# Exploring a minibinder's interface with a DUF5678 protein

The target is a DUF5678 domain-containing protein from Gemmataceae: MSAPDPSGPATATAAPPDPTPADADALFASAFWFDTHATAELIEPYRGMHVAILGEQIIDADSDKESLFRRLDAQDALPPYRVLIRYVPTEEEAWSGLW

The starting design is a 94-residue minibinder: SEEEWQREFERLKREVREGRLTRDEAFERLLELAERYADESPKAGVLLLIEARSAKMGSKPDDESIRQAHIIAAIIPKEEDAKKVKRFVKALRQ

Predicted structure:
């Protein structure tokens, strides 16, 4: 962990860096986990909601997408590009057949 | 080619809307397309995997899922993306 050019104390308020290959790998791994483990028991509490996924966990959910994003953005500890967002349709939406 | 996989995808969607394919059949066909095009265009493979999930779930992919799929496709080296897409297809068939 050799430092690049030293700067003063890191301020997380600087423009976020661009996503990295590791960020993309994490998003893909979360998508893989969710899509292969999204049993009826796992998703039923989240129908009609947007879910936020980090690693192999649903870490937050909200039917209001803006409220979800606001809470995620307020958490400085969350990695900026590794939280996968998915919408879980209601049963009515799932049977509409629109695609 | 990019246009080729898109035309096949649009034809598949039409077949579902017209009742010639079920959602489960469309899911399998989308996995076949993702696997077929993964080497030529890993971006197509990733997008087709998202569409396969949407066919299985019976709803359109949301805008954020599509944006994150483009992040994945734009950043991961092309050769590694193809392998990941194919592994994903194999896992979903089980």

Binder helices 4 and 5 lie against a largely nonpolar target surface running from P19 through F28 to the acidic D35. Helix 4 also hydrogen-bonds to the target backbone at V83 and I85, while helices 1 to 3 surround the target's terminal W99.

All structures and outcomes here are model predictions, untested by experiment. Each trial mutates the template, the best binder so far, which changes only when a variant outranks it.

## 1. R53K/G58S/Q68F

Binder R53 forms a salt bridge with target D35, G58 grazes the target's tail, and Q68 hydrogen-bonds to its V83 and I85 backbone. What happens when all three change?

Result: Predicted binding is weaker, with no reliable placement of the binder. Phenylalanine cannot make glutamine's side-chain hydrogen bonds, one plausible cause.

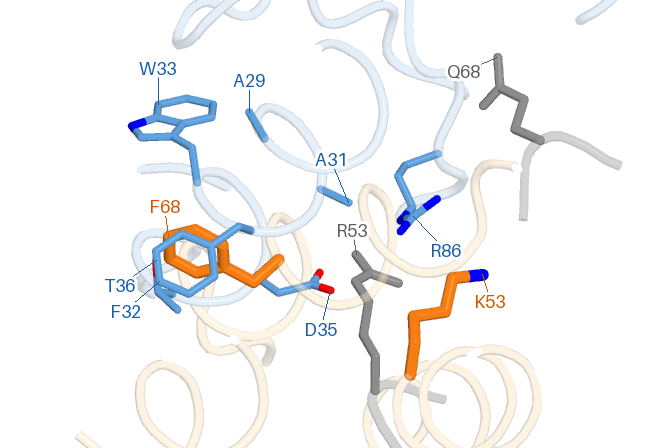
R53K and Q68F overlaid on the template's pose near target D35 and R86, with old side chains gray, new ones orange and target residues blue. In every panel, a dashed line is a polar contact in that particular model; some don't hold up in repeat predictions, and the text doesn't count them.

## 2. M57W/I75M

Binder M57 touches target P89, and I75 rests on target P19, T20, P21 and A24. How do different hydrophobic side chains fare?

Result: Predicted binding is essentially unchanged, so the template stays. W57 adds target F34, I43 and V88, while M75 loses target P21. Broader contact need not raise the ranking.

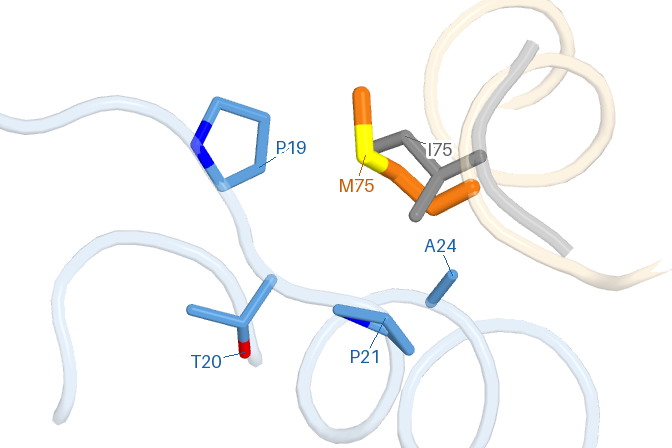
I75M beside target P19, T20, P21 and A24.

## 3. L92A

Binder L92, late in helix 5, leans on target D35. What does shortening it do?

Result: The variant ranks lower, and its docking is uncertain. Leucine's reach probably helps seat this end of the helix.

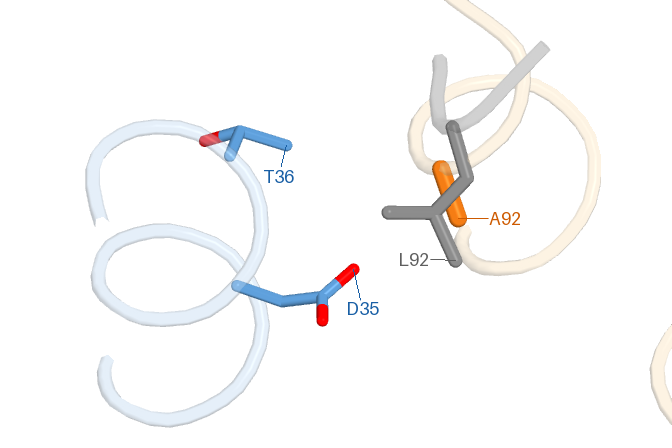
L92A near target D35 and T36.

## 4. I75L

Binder I75 in helix 4 meets target P19, T20, P21 and A24. Does moving its branch point matter?

Result: Predicted binding is stronger, and I75L enters the template. Leucine keeps those partners except P21, so contacts alone don't explain the outcome. Its greater preference for helices may contribute.

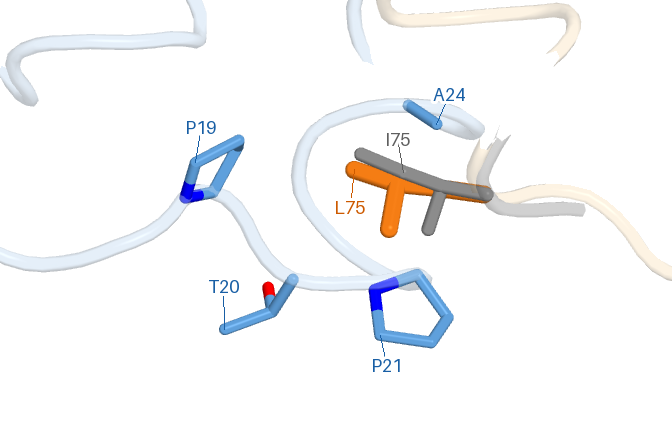
I75L beside target P19, T20, P21 and A24.

## 5. L49A/A55L

In binder helix 3, L49 has no consistent target partner, while A55 touches target W99. What if they swap side chains?

Result: Predicted binding is reduced. L55 still meets W99, but binder L75 and F88 lose target A24 and A31, respectively. Redistributing bulk may shift the helices.

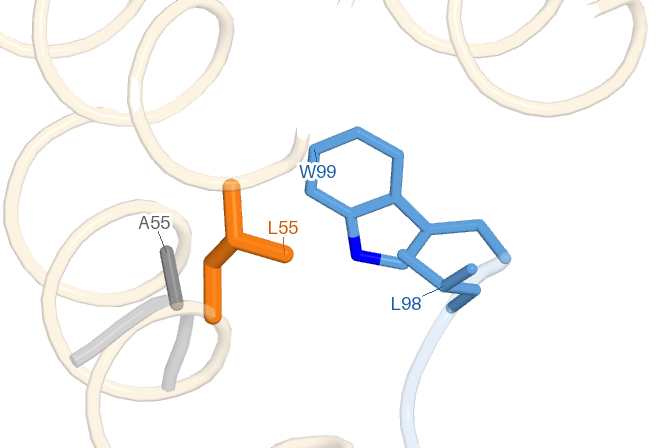
A55L near target L98 and W99.

## 6. G58T

Binder G58 sits in a loop, brushing target E93, A94 and L98. What does adding a side chain do?

Result: The predicted loss is large, with no convincing bound arrangement. Threonine may crowd the target or disfavor a turn that glycine allows.

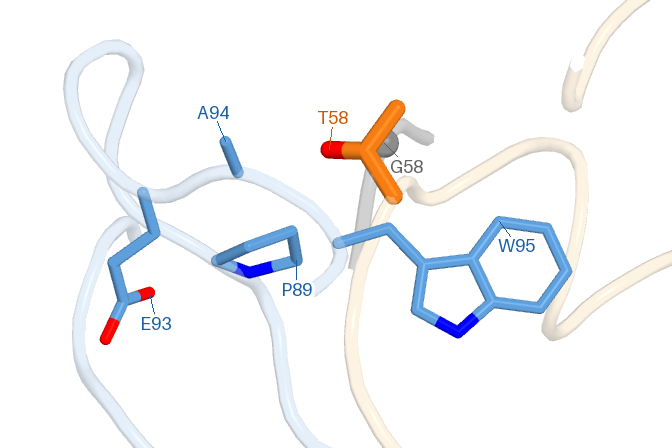
G58T near target P89, E93, A94 and W95.

## 7. R23I/I76G

Binder R23 hydrogen-bonds to the target's A94 backbone and touches its W95, while binder I76 covers target A24 and F28. How do isoleucine and glycine compare?

Result: This pair ranks lower. I23 keeps W95 without the hydrogen bond, and G76 only skims A24. Either change could be responsible.

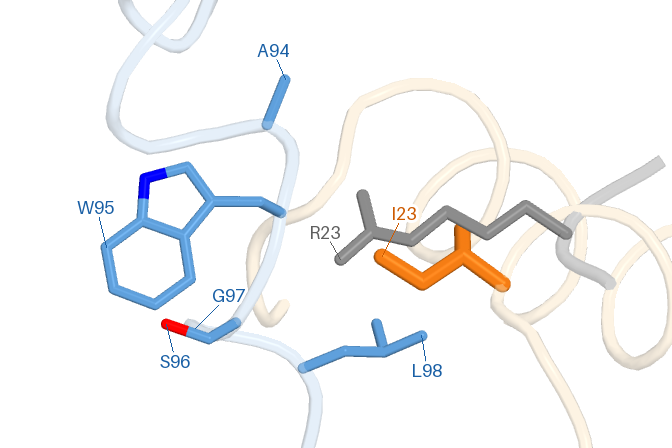
R23I beside target A94 through L98.

## 8. L75A

Binder L75 lies against target P19, T20 and A24. How does a lone methyl group do here?

Result: Predicted binding is much weaker, and the complex is poorly defined. Alanine also favors helices, so the position probably needs nonpolar bulk.

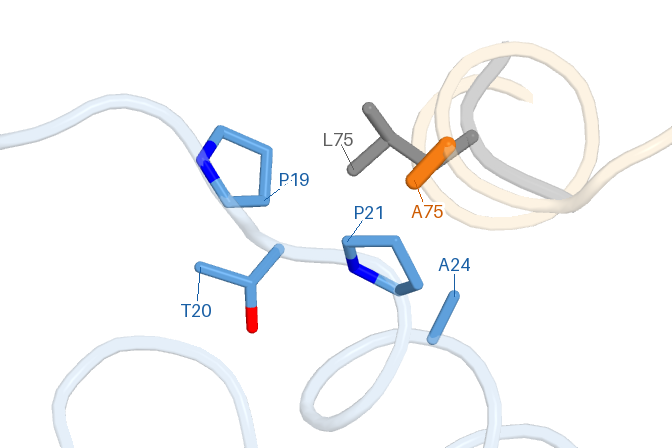
L75A beside target P19, T20, P21 and A24.

## 9. R23Q/M57I/V85I

Binder R23 engages target A94 and W95, M57 meets target P89, and V85 scarcely reaches target F28. What is the combined effect of replacing them?

Result: Predicted binding is improved, and all three carry forward. Q23 loses the backbone hydrogen bond, I57 keeps P89, and binder I85 settles against F28. That added nonpolar contact may help, though it isn't tested alone.

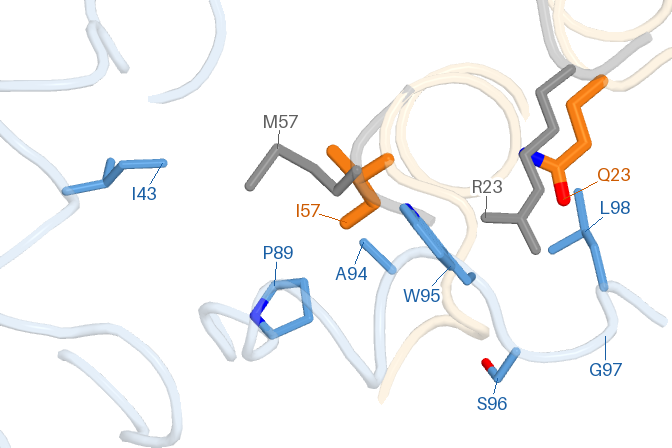
R23Q and M57I with target I43, P89 and A94 through L98.

## 10. D62R/E64H

Binder D62 touches target Y87, and E64 lies on target F69 and I85. What if both acids go?

Result: The variant ranks far lower and has no dependable pose. Trading negative charge for positive near target K65 may cause repulsion.

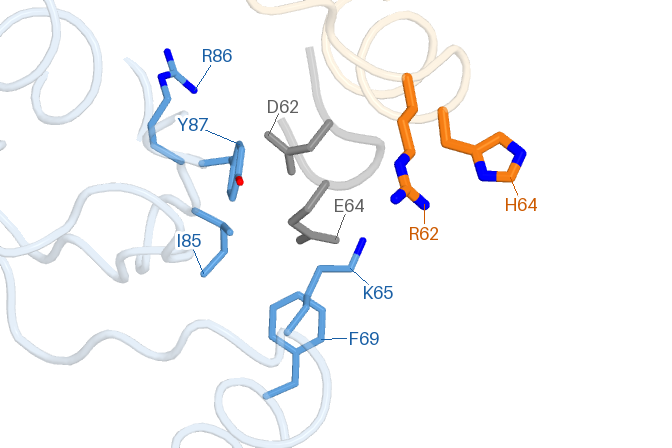
D62R and E64H overlaid on the template's pose near target K65, F69, I85 and Y87.

## 11. R53M/S59D/F88L

Binder R53 pairs with target D35, S59 touches target P89, and F88 spans target F28, A31, F32 and D35. How does the interface respond to these mutations?

Result: Predicted binding is sharply reduced, leaving the binder's position unresolved. Losing a polar partner for D35, adding an acid beside P89 and removing an aromatic ring could each contribute.

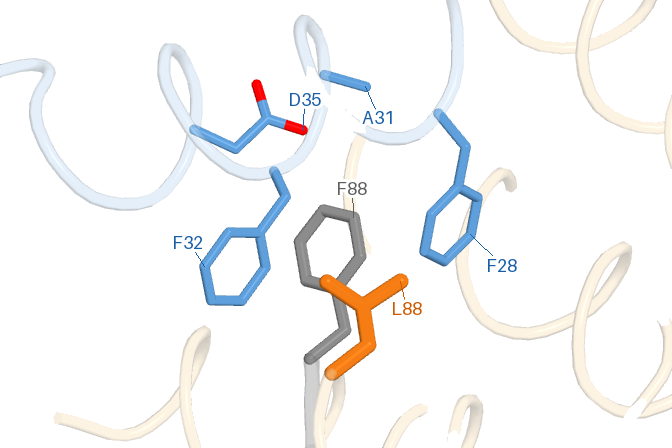
F88L overlaid on the template's pose near target F28, A31, F32 and D35.

## 12. Q23R/R53S/I57M

Binder Q23 grazes target S96 and L98, R53 pairs with target D35, and I57 meets target P89. What if positions 23 and 57 revert while 53 shrinks?

Result: A large predicted gain makes this the template. S53 hydrogen-bonds to D35, R23 regains the target's A94 backbone, M57 keeps P89, and binder D62 forms a salt bridge with target K65. Serine may satisfy D35 without putting positive charge near target R86, but its contribution isn't isolated.

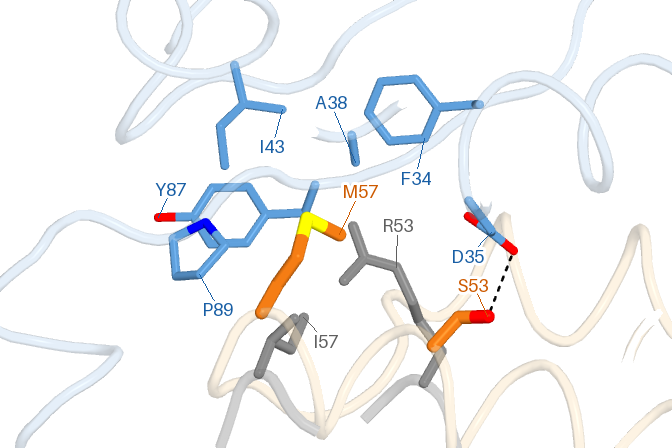
R53S and I57M near target F34, D35, I43 and P89.

## 13. R23K/L47K/F88Y

Binder R23 bonds to the target's A94 backbone, L47 has no regular target contact, and F88 covers target F28, A31, F32 and D35. What do two lysines and a tyrosine bring?

Result: Predicted binding is far weaker. Y88 adds hydrogen bonds to D35 and the A31 backbone, while K23 barely reaches the target. Burying the hydroxyl may be costly, or K47 may unsettle the binder's fold.

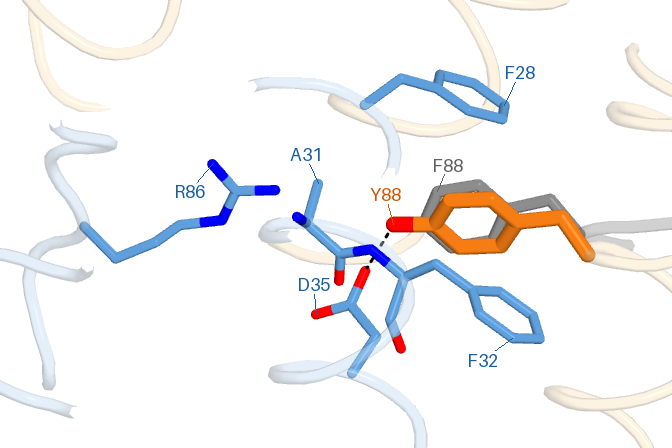
F88Y among target F28, A31, F32, D35 and R86.

## 14. L75I/L92M

Binder L75 now touches target P19 and T20, and L92 touches target D35 and T36. How do these conservative mutations fare?

Result: The design ranks much lower. I75 adds target P21 and A24, but M92 loses T36 and binder I76 leaves target F28. A preference for leucine at 75 fits trial 4, though M92 may share the cost.

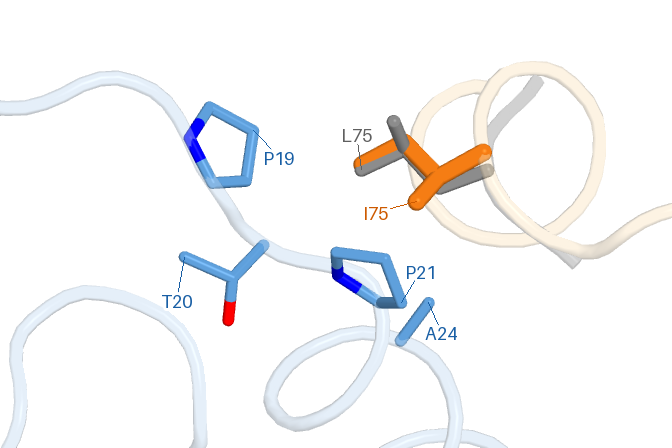
L75I beside target P19, T20, P21 and A24.

## 15. S65Q/I76E

Binder S65 hydrogen-bonds to the target's I85 backbone, and I76 rests on target F28. What follows from lengthening one and charging the other?

Result: This is a predicted loss. Q65 trades the backbone bond for contact with target R86, and E76 has no lasting partner. Glutamine may be too long, and glutamate poorly suited to an aromatic patch.

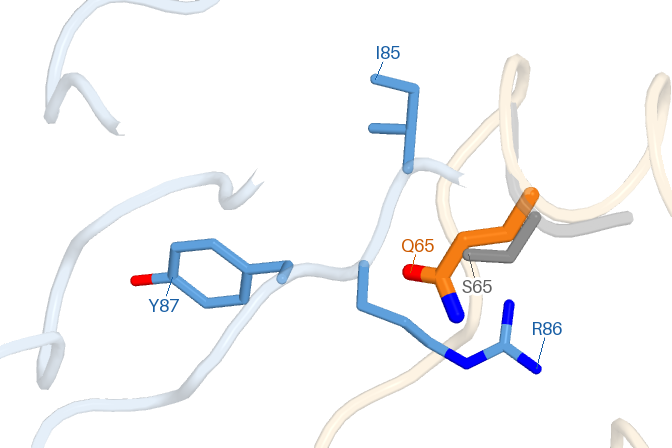
S65Q near target I85, R86 and Y87.

## 16. S59L/Q68W/F88Y

Binder S59 meets target P89, Q68 bonds to the target's V83 and I85 backbone, and F88 sits by target F28 and F32. What if all three grow?

Result: Predicted binding is greatly reduced. L59 adds target V88 and Y88 again makes hydrogen bonds, but binder positions 65 and 68 both lose theirs to the target backbone. Extra packing apparently cannot compensate.

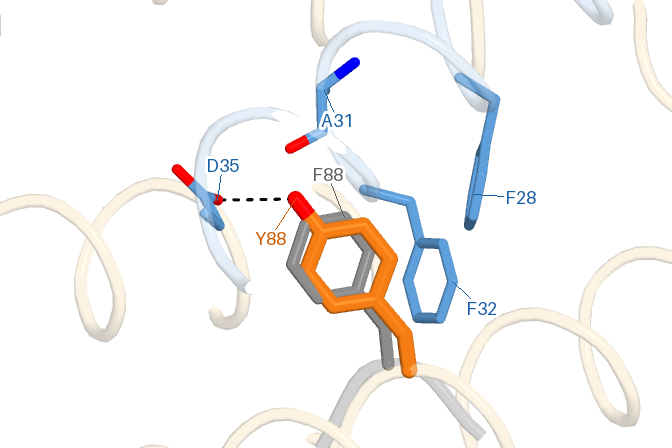
F88Y among target F28, A31, F32 and D35.

## 17. F9V/D81L

Binder F9 in helix 1 touches target W99, while D81 in helix 5 has no stable target contact. What do valine and leucine change?

Result: The variant ranks higher and becomes the template. V9 gives up W99, while L81 meets target F28 as binder I76 leaves it. Replacing an acid with leucine beside that ring plausibly helps, although the mutations aren't separated.

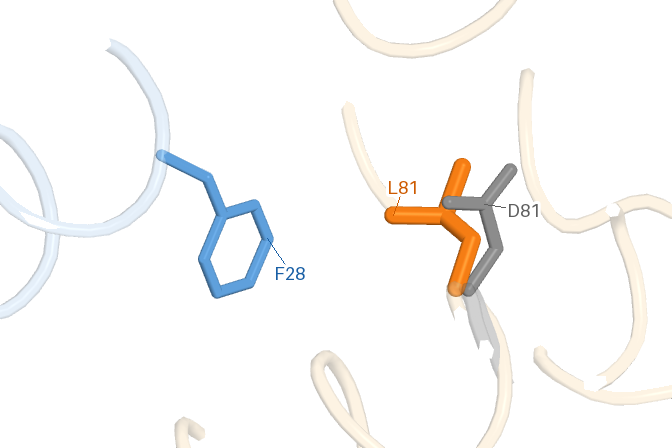
D81L beside target F28.

## The best design

Trial 17 gives the best design, which carries F9V/R53S/I75L/D81L/V85I and ranks far higher than the start: SEEEWQREVERLKREVREGRLTRDEAFERLLELAERYADESPKAGVLLLIEASSAKMGSKPDDESIRQAHIIAALIPKEELAKKIKRFVKALRQ

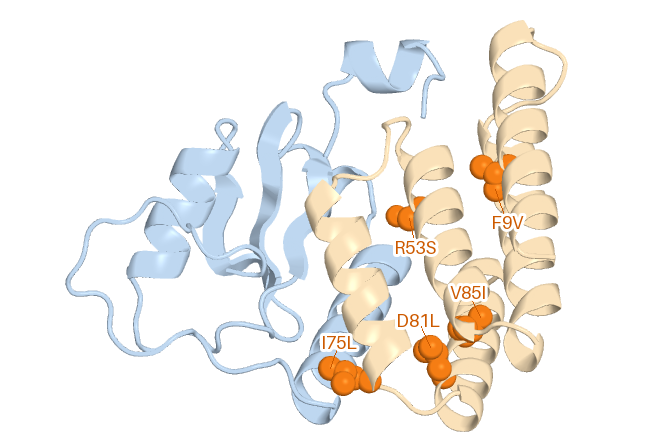
The final complex, with the target pale blue, the binder pale orange and side chains that differ from the start as orange spheres.

## What this target wants

The predictions favor nonpolar cover from target P19 to T36, supplied by binder I71, I72, L75, L81, F88 and L92. Single mutations support leucine at 75 and 92 and glycine at 58; other preferences are inferred from combined mutations or modelled contacts.

The favored polar groups have specific partners: binder S65 and Q68 for the target backbone around I85, S53 for target D35, D62 for target K65, and R23 for the target's A94 backbone. Target W99 sits among binder V16, A26, L30 and A55, with a hydrogen bond to binder E51.

The predictions argue against trimming binder positions 75 or 92 to alanine, or enlarging 58. Combinations that put an aromatic ring at 68, remove the acids at 62 and 64, or replace I76 or F88 also rank lower, even when they add contacts.